A binder for this site on the PTS sugar transporter subunit IIB from Anaerococcus faces two kinds of chemistry side by side. One helix exposes aliphatic side chains among charged ones, while a neighbouring stretch offers polar side chains and backbone groups. Covering both means burying nonpolar surface while replacing the hydrogen bonds that polar groups otherwise make with water.

The target sequence is MGKIGLARVDSRLAHSQMVKMWGEKYGLKKVIIANDLTASDSIRVEVMDLTVPEEIGSFYLKVADVGDFLKKNEGSYLLLLESTSDLDKILDQGIRIEEVNLGIIHLSKGKKSLTELVALDDEDLRILKKIKDKGIKISVKKLPQDLDEIDKLEIKFREKY

The starting design, a helical minibinder of 76 residues, is SEEEEDKRTFETVKQYKKKFNELESEVGGDPKVIKEYKKNIEVLKGADERPDDIEAQKRIKEKLKIWHKEFLKALQ

Predicted starting complex, target first:
């Protein structure tokens, strides 16, 4: 049964620099891009695949299909998700996740900036608290070498919960 | 804005339609080649939304050279 070595939330899903650097940091040679719109459109898949280095195997799945995929496929994967809502759907499948990274969550209606690159609303915070309560490590940074801004998220948890 | 985005999308779709109509009249034939060329144009449009991803831009340029040679062969 496969597992998720790192689940990254990024509003852009994938970018060559992020796939390469996060894959290298965690020794991950396989990436799952779990996004319903992408997985259902072969053109979107081809465009997204331009961001994946040749040495990294890529898989394009609907969010609901990740659990069944991991039952049939061994190893550790980089998982890329557009939103915390999709991450919550991954958790509901009982999938083993070793770490969560908040890379980029664009500002939109109802969200408040947490960092320069990450904006959250109350539903985002609820999902992230659920992840923290499961003992899953969370990082808040764009690149592996960046300063981790997890302290800002922990302050929000204390203020709300 | 949503209005700016809609206007741009419309012009892009119109541009693709015009280009394909011109090419279809010149090529005159192989539906598989025409279908592949139309798909490649849509991938180019999607790749243009990622201008800062230098490696992706290199990869699409490599693919385009191959695709374009195959298309020119079909015009013969």
């Amino acid at each position: 049964m496969g597992k998720i070595g790192l689940a990254r939330v990024d509003s852009r899903l994938a970018h060559s620099q992020m796939v390469k650097m996060w894959g290298e940091k965690y020794g991950l040679k396989k990436v799952i891009i779990a996004n319903d719109l992408t997985a259902s459109d072969s053109i979107r898949v081809e465009v997204m695949d331009l961001t994946v280095p040749e040495e990294i195997g890529s898989f394009y799945l609907k969010v609901a299909d990740v659990g069944d995929f991991l039952k049939k496929n061994e190893g550790s994967y980089l998982l890329l998700l557009e939103s915390t809502s999709d991450l919550d759907k991954i958790l509901d499948q009982g999938i083993r996740i070793e770490e969560v990274n908040l890379g980029i969550i664009h500002l939109s209606k109802g969200k408040k900036s947490l960092t320069e690159l990450v904006a959250l609303d109350d539903e985002d915070l609820r999902i992230l608290k659920k992840i923290k309560d499961k003992g899953i490590k969370i990082s808040v940074k764009k690149l592996p070498q960046d300063l981790d801004e997890i302290d800002k998220l922990e302050i929000k948890f204390r203020e709300k919960y | 804005s949503e209005e700016e985005e809609d206007k741009r999308t419309f012009e892009t779709v119109k541009q693709y339609k015009k280009k394909f109509n011109e090419l279809e009249s010149e090529v005159g034939g192989d539906p598989k080649v025409i279908k592949e060329y139309k798909k490649n144009i849509e991938v180019l449009k999607g790749a243009d939304e990622r201008p800062d991803d230098i490696e992706a831009q290199k990869r699409i340029k490599e693919k385009l050279k191959i695709w374009h040679k195959e298309f020119l062969k079909a015009l013969q």

Every structure and binding outcome described here is computed rather than measured.

In the starting model, the binder's second and third helices lie against target Ile43, Glu46, Val47 and Leu50, and the loop between them reaches target Arg12, Ala14, His15 and Ser16. Each variant is made from the best design so far, the incumbent, and compared with it.

A56V, in the binder's third helix, ranks worse than the starting design. Ala56 rests against target Leu50, whereas the valine variant cannot be placed on the target with confidence. A branched side chain may be too bulky for this spot, and alanine stays.

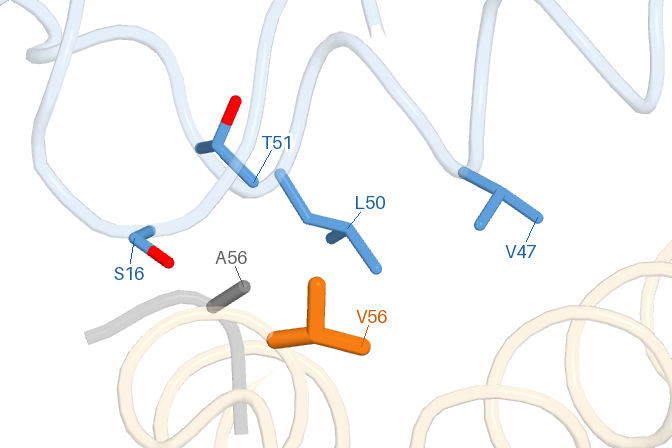
A56V is shown with the old side chain in gray, the new one in orange, and target Ser16, Val47, Leu50 and Thr51 in blue. Throughout, dashed lines are the polar contacts of just the one model drawn; the discussion ignores those that don't recur across predictions.

E2Q, in the first helix, is predicted to boost binding greatly and becomes the incumbent. Neither the glutamate nor its neutral amide counterpart makes a steady contact with the target. Elsewhere, binder Lys45 comes near the like-charged target Arg44, and binder Ile60 loses its packing against target Leu50. Neither change looks favorable, so the contacts do not explain the gain.

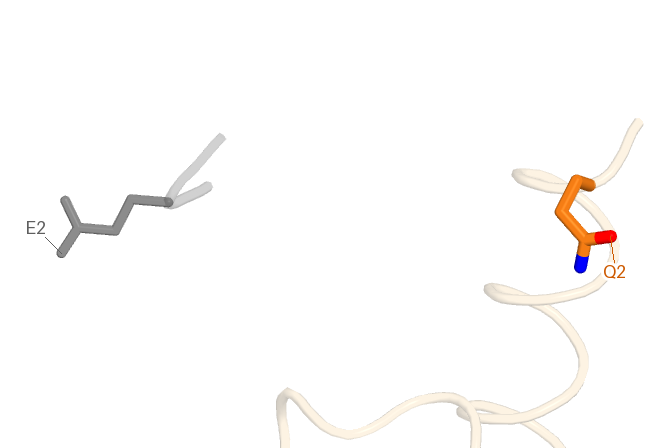
E2Q is shown with the old binder overlaid on the new pose and no target residue near enough to draw.

With V43F, in the second helix, the modelled interface deteriorates sharply. Binder Val43 sits against target Val47, a pairing of compact nonpolar groups, but phenylalanine leaves the binding mode uncertain. The ring plausibly needs more room than this position offers.

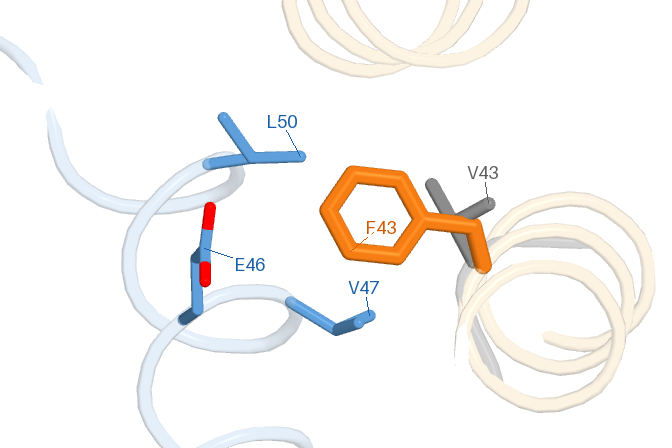
V43F is shown beside target Glu46, Val47 and Leu50.

W67Y, in the third helix, gives a much poorer predicted binder. The incumbent's Trp67 lies across target Glu46 and Val47, and with tyrosine no reliable arrangement emerges. The broad indole may cover this patch in a way that a single ring cannot.

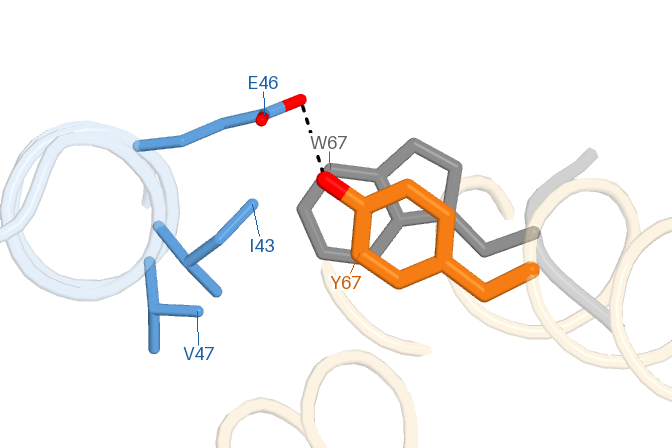
W67Y appears with target Ile43, Glu46 and Val47.

The predicted effect of V43S is strongly negative. Serine replaces the nonpolar group that meets target Val47 with a smaller, polar one, and the model no longer settles on a placement. Taken with the phenylalanine result, this suggests that both size and nonpolar character matter at binder position 43.

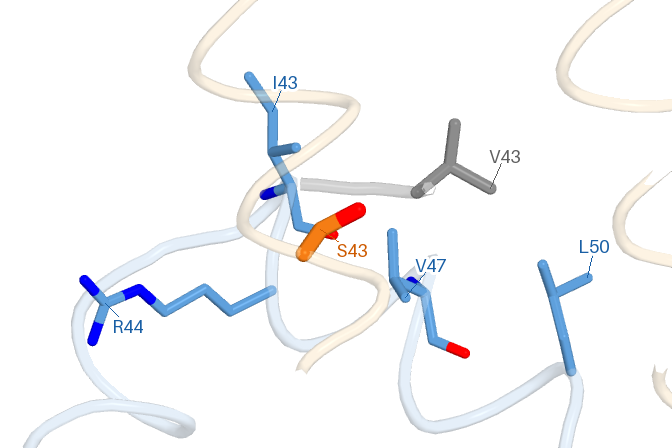
V43S is overlaid on the earlier pose, with target Ile43, Arg44, Val47 and Leu50.

D6N, in the first helix, ranks better and joins E2Q in the incumbent. Neither aspartate nor asparagine touches the target consistently here. Both retained mutations remove a negative charge, so overall electrostatics could be involved, but no direct contact accounts for the improvement.

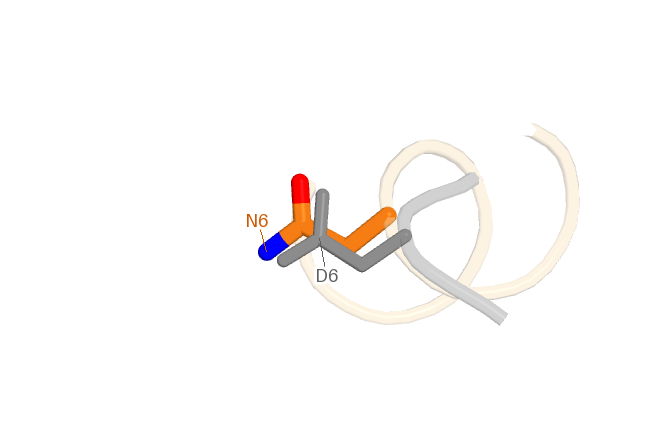
D6N is shown with no target residue within drawing range.

W67Y, now made on the design carrying Gln2 and Asn6, is predicted to diminish binding greatly. This time the tyrosine forms a hydrogen bond to target Glu46, in place of tryptophan's packing against Glu46 and Val47. The polar contact seems a poor exchange for that broad coverage, and Trp67 is kept.

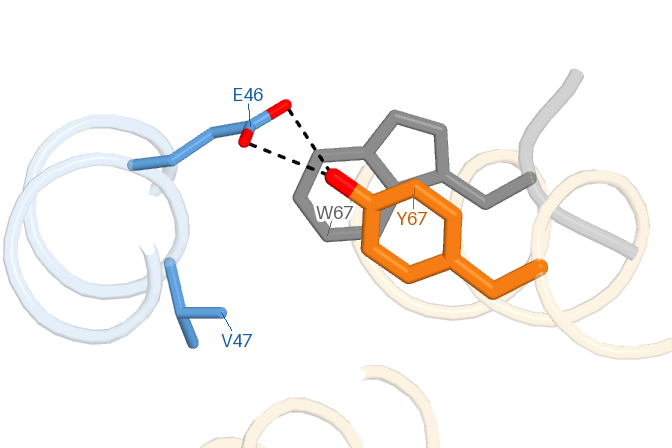
W67Y is drawn next to target Glu46 and Val47.

E42Y, in the second helix, ranks far worse. Binder Glu42 leans on target Ile43, while the tyrosine finds no lasting partner and the binder shifts on the target. A large, rigid ring may be hard to accommodate in the original arrangement.

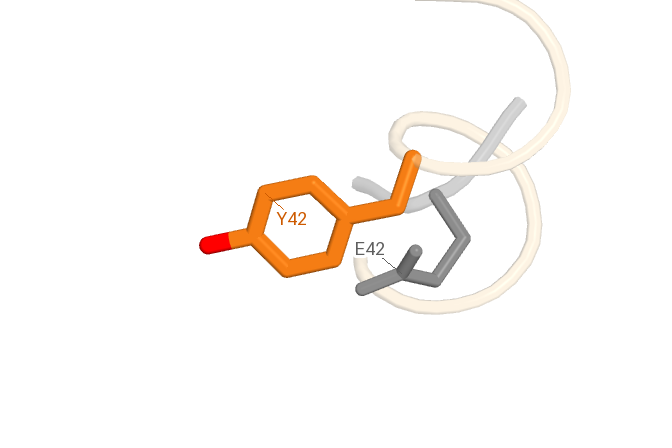
E42Y is shown with the old binder superposed on the new pose and no target residue close enough to include.

V13I, in the first helix, yields a far poorer predicted binder. Neither residue has a steady target contact, so the interface offers no explanation. The extra methylene might disturb the packing among the binder's own helices, though that is conjecture.

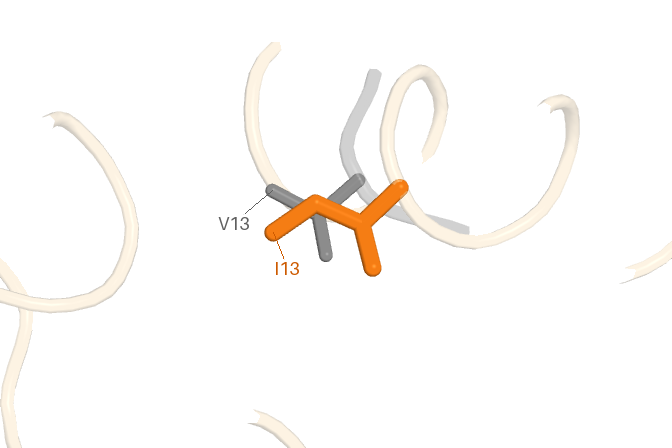
V13I is pictured without target residues, as none lies close enough.

For D53N, in the loop, the predicted effect is large and negative. Binder Asp53 nestles against target His15 and Ser16 and hydrogen-bonds to both the backbone and side chain of Ser16. With asparagine, the complex is not confidently modelled. The two residues have nearly the same shape, which points to a need for the carboxylate's charge or its ability to accept hydrogen bonds at both oxygens.

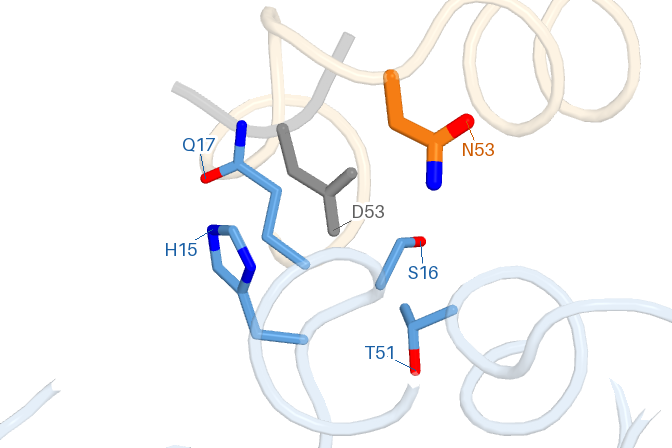
D53N is laid onto the earlier pose beside target His15, Ser16, Gln17 and Thr51.

The modelled interface deteriorates greatly with I60A, in the third helix. Binder Ile60 only grazes target Leu50 in the incumbent, yet trimming it to a methyl group leaves no dependable placement. So light a contact hardly explains the loss, and the isoleucine may also support the binder's fold.

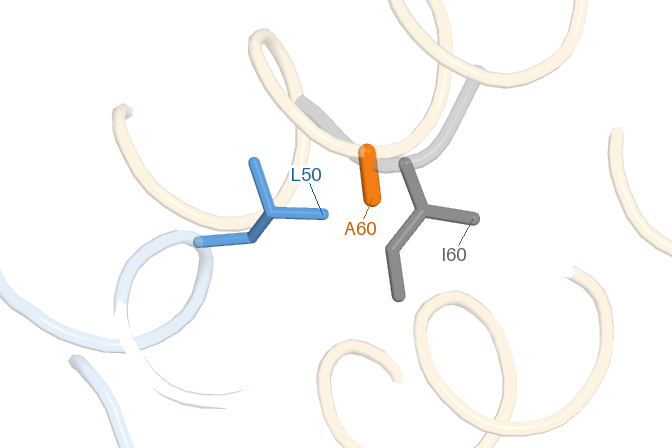
I60A is superposed on the earlier pose near target Leu50.

E42L is predicted to boost binding and is carried forward with E2Q and D6N. Where the glutamate touched target Ile43, leucine lies against target Arg44, and binder Arg59 gains a hydrogen bond to target Ser16. Arginine has a nonpolar stem beneath its charged tip, and leucine may fit along it without the bulk of tyrosine.

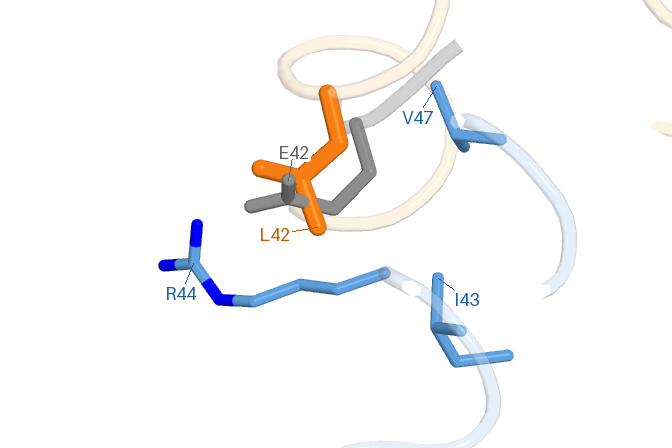
E42L is shown among target Ile43, Arg44 and Val47.

V43A ranks far worse than this new incumbent. Binder Val43 now only brushes target Val47 and Leu50, but alanine still leaves the docking uncertain. Larger, smaller and polar replacements have all fared badly, so valine may supply a close fit whose value exceeds its direct contacts.

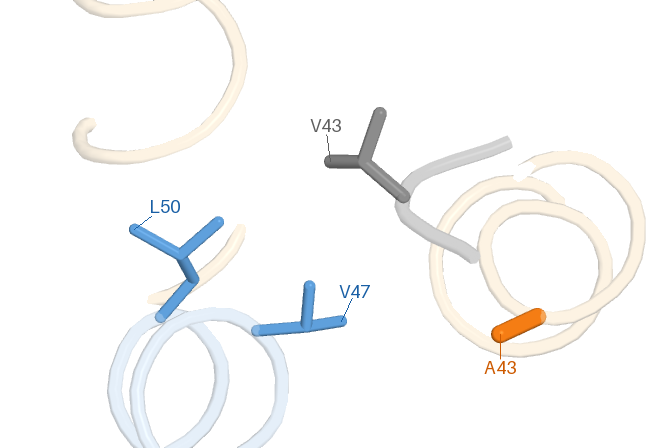
V43A is placed on the earlier pose with target Val47 and Leu50.

L42Q makes a much poorer predicted binder. Leucine's contact with target Arg44 gives way to a complex with no well-defined orientation. Glutamine is similar in size but ends in a polar amide, which supports the inference that binder position 42 favors a medium-sized aliphatic group.

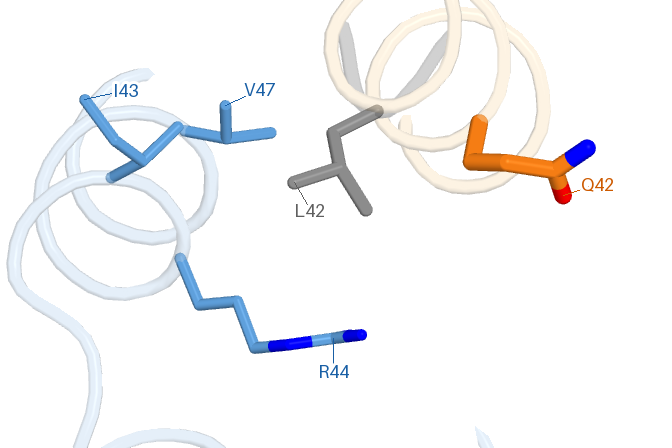
L42Q is overlaid on the earlier pose next to target Ile43, Arg44 and Val47.

R50Q, in the loop, is predicted to diminish binding sharply. Binder Arg50 hydrogen-bonds to the backbone of target Arg12 and Ala14 and rests against His15 and Thr51. Glutamine keeps the Ala14 bond and makes one to the Arg12 side chain, but loses the Arg12 backbone bond and the packing. Arginine's length and flat guanidinium probably let it bond and fill space at once.

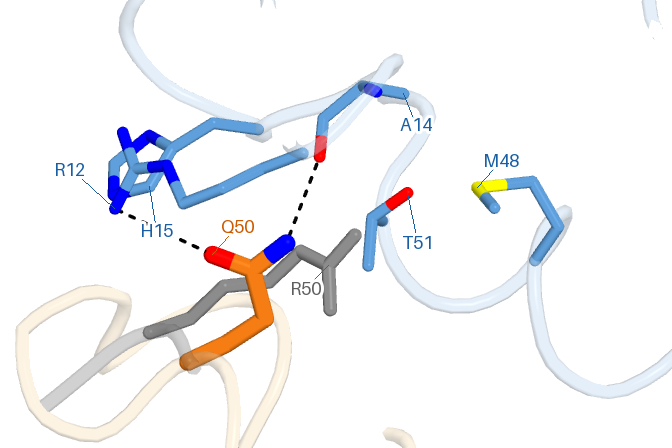
R50Q appears with target Arg12, Ala14, His15, Met48 and Thr51.

D53F has a strongly negative predicted effect. A phenyl ring cannot reproduce the aspartate's hydrogen bonds to target Ser16, and the variant finds no convincing position on the target. Nonpolar bulk appears ill suited to this polar patch.

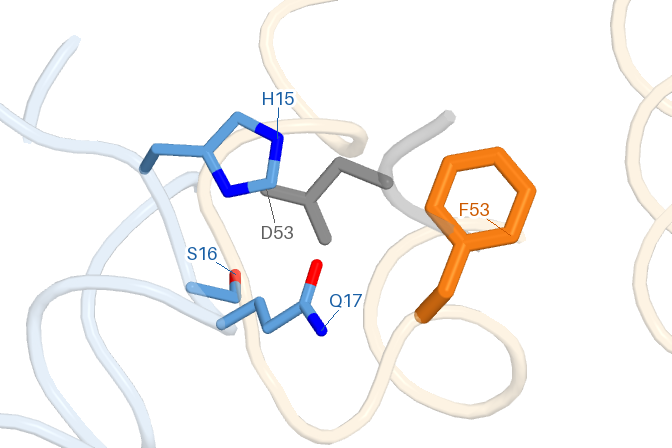
D53F is set onto the earlier pose by target His15, Ser16 and Gln17.

With D53H, the design ranks far worse. The aspartate's fit against target His15 and Ser16 is again replaced by an uncertain binding mode. Histidine can form hydrogen bonds, but like asparagine and phenylalanine it lacks a negative charge, strengthening the case for a compact carboxylate here.

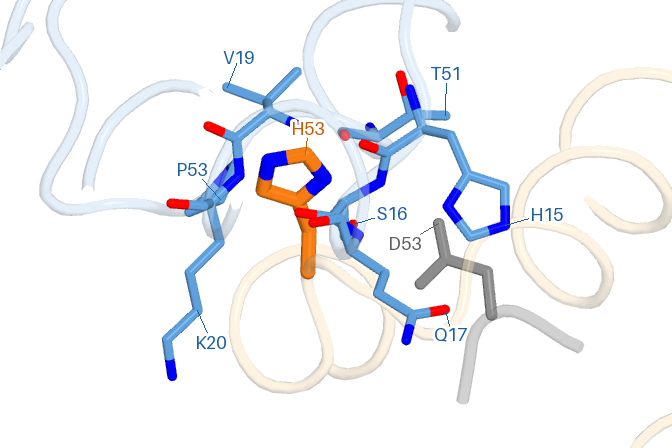
D53H is laid onto the earlier pose among target residues including His15, Ser16, Gln17 and Thr51.

The best design overall combines E2Q, D6N and E42L. It ranks far better than the start, and its interface is predicted with confidence.

Its sequence is SQEEENKRTFETVKQYKKKFNELESEVGGDPKVIKEYKKNILVLKGADERPDDIEAQKRIKEKLKIWHKEFLKALQ

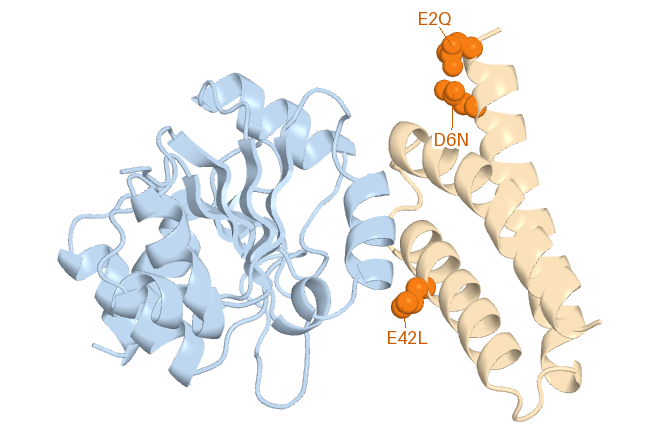
The whole final complex is shown with the target in pale blue, the binder in pale orange, and the side chains from E2Q, D6N and E42L as orange spheres.

At the polar part of this target, the predictions favor a loop with precisely matched hydrogen-bonding groups. Binder position 50 does best with arginine, which reaches the backbone of target Arg12 and Ala14, and position 53 with aspartate, which engages target Ser16. Binder Asp52 adds a hydrogen bond to target His15 and a salt bridge to Lys142, and binder Arg59 links target Ser16 and Leu50, though neither position was varied.

Along the target helix, the predictions favor nonpolar surface of the right size: leucine at binder position 42 against target Arg44, tryptophan at 67 over Glu46 and Val47, isoleucine at 60 against Leu50, and a small alanine at 56, now beside Thr51. Binder Val43 is worth keeping despite its slight contact. Binder Lys39 meets target Ile43, and binder Lys63 pairs with target Glu46 while touching Leu50, although neither lysine was tested.

Away from the interface, the models prefer neutral amides to acids at binder positions 2 and 6, and valine to isoleucine at 13, for reasons the contacts do not reveal. They argue against aromatic rings at 42, 43 or 53, against trimming Val43 or Ile60, and against trading packing for a polar group at 42 or 67. Even substitutions that look conservative, such as D53N and W67Y, carry a large predicted cost against this target.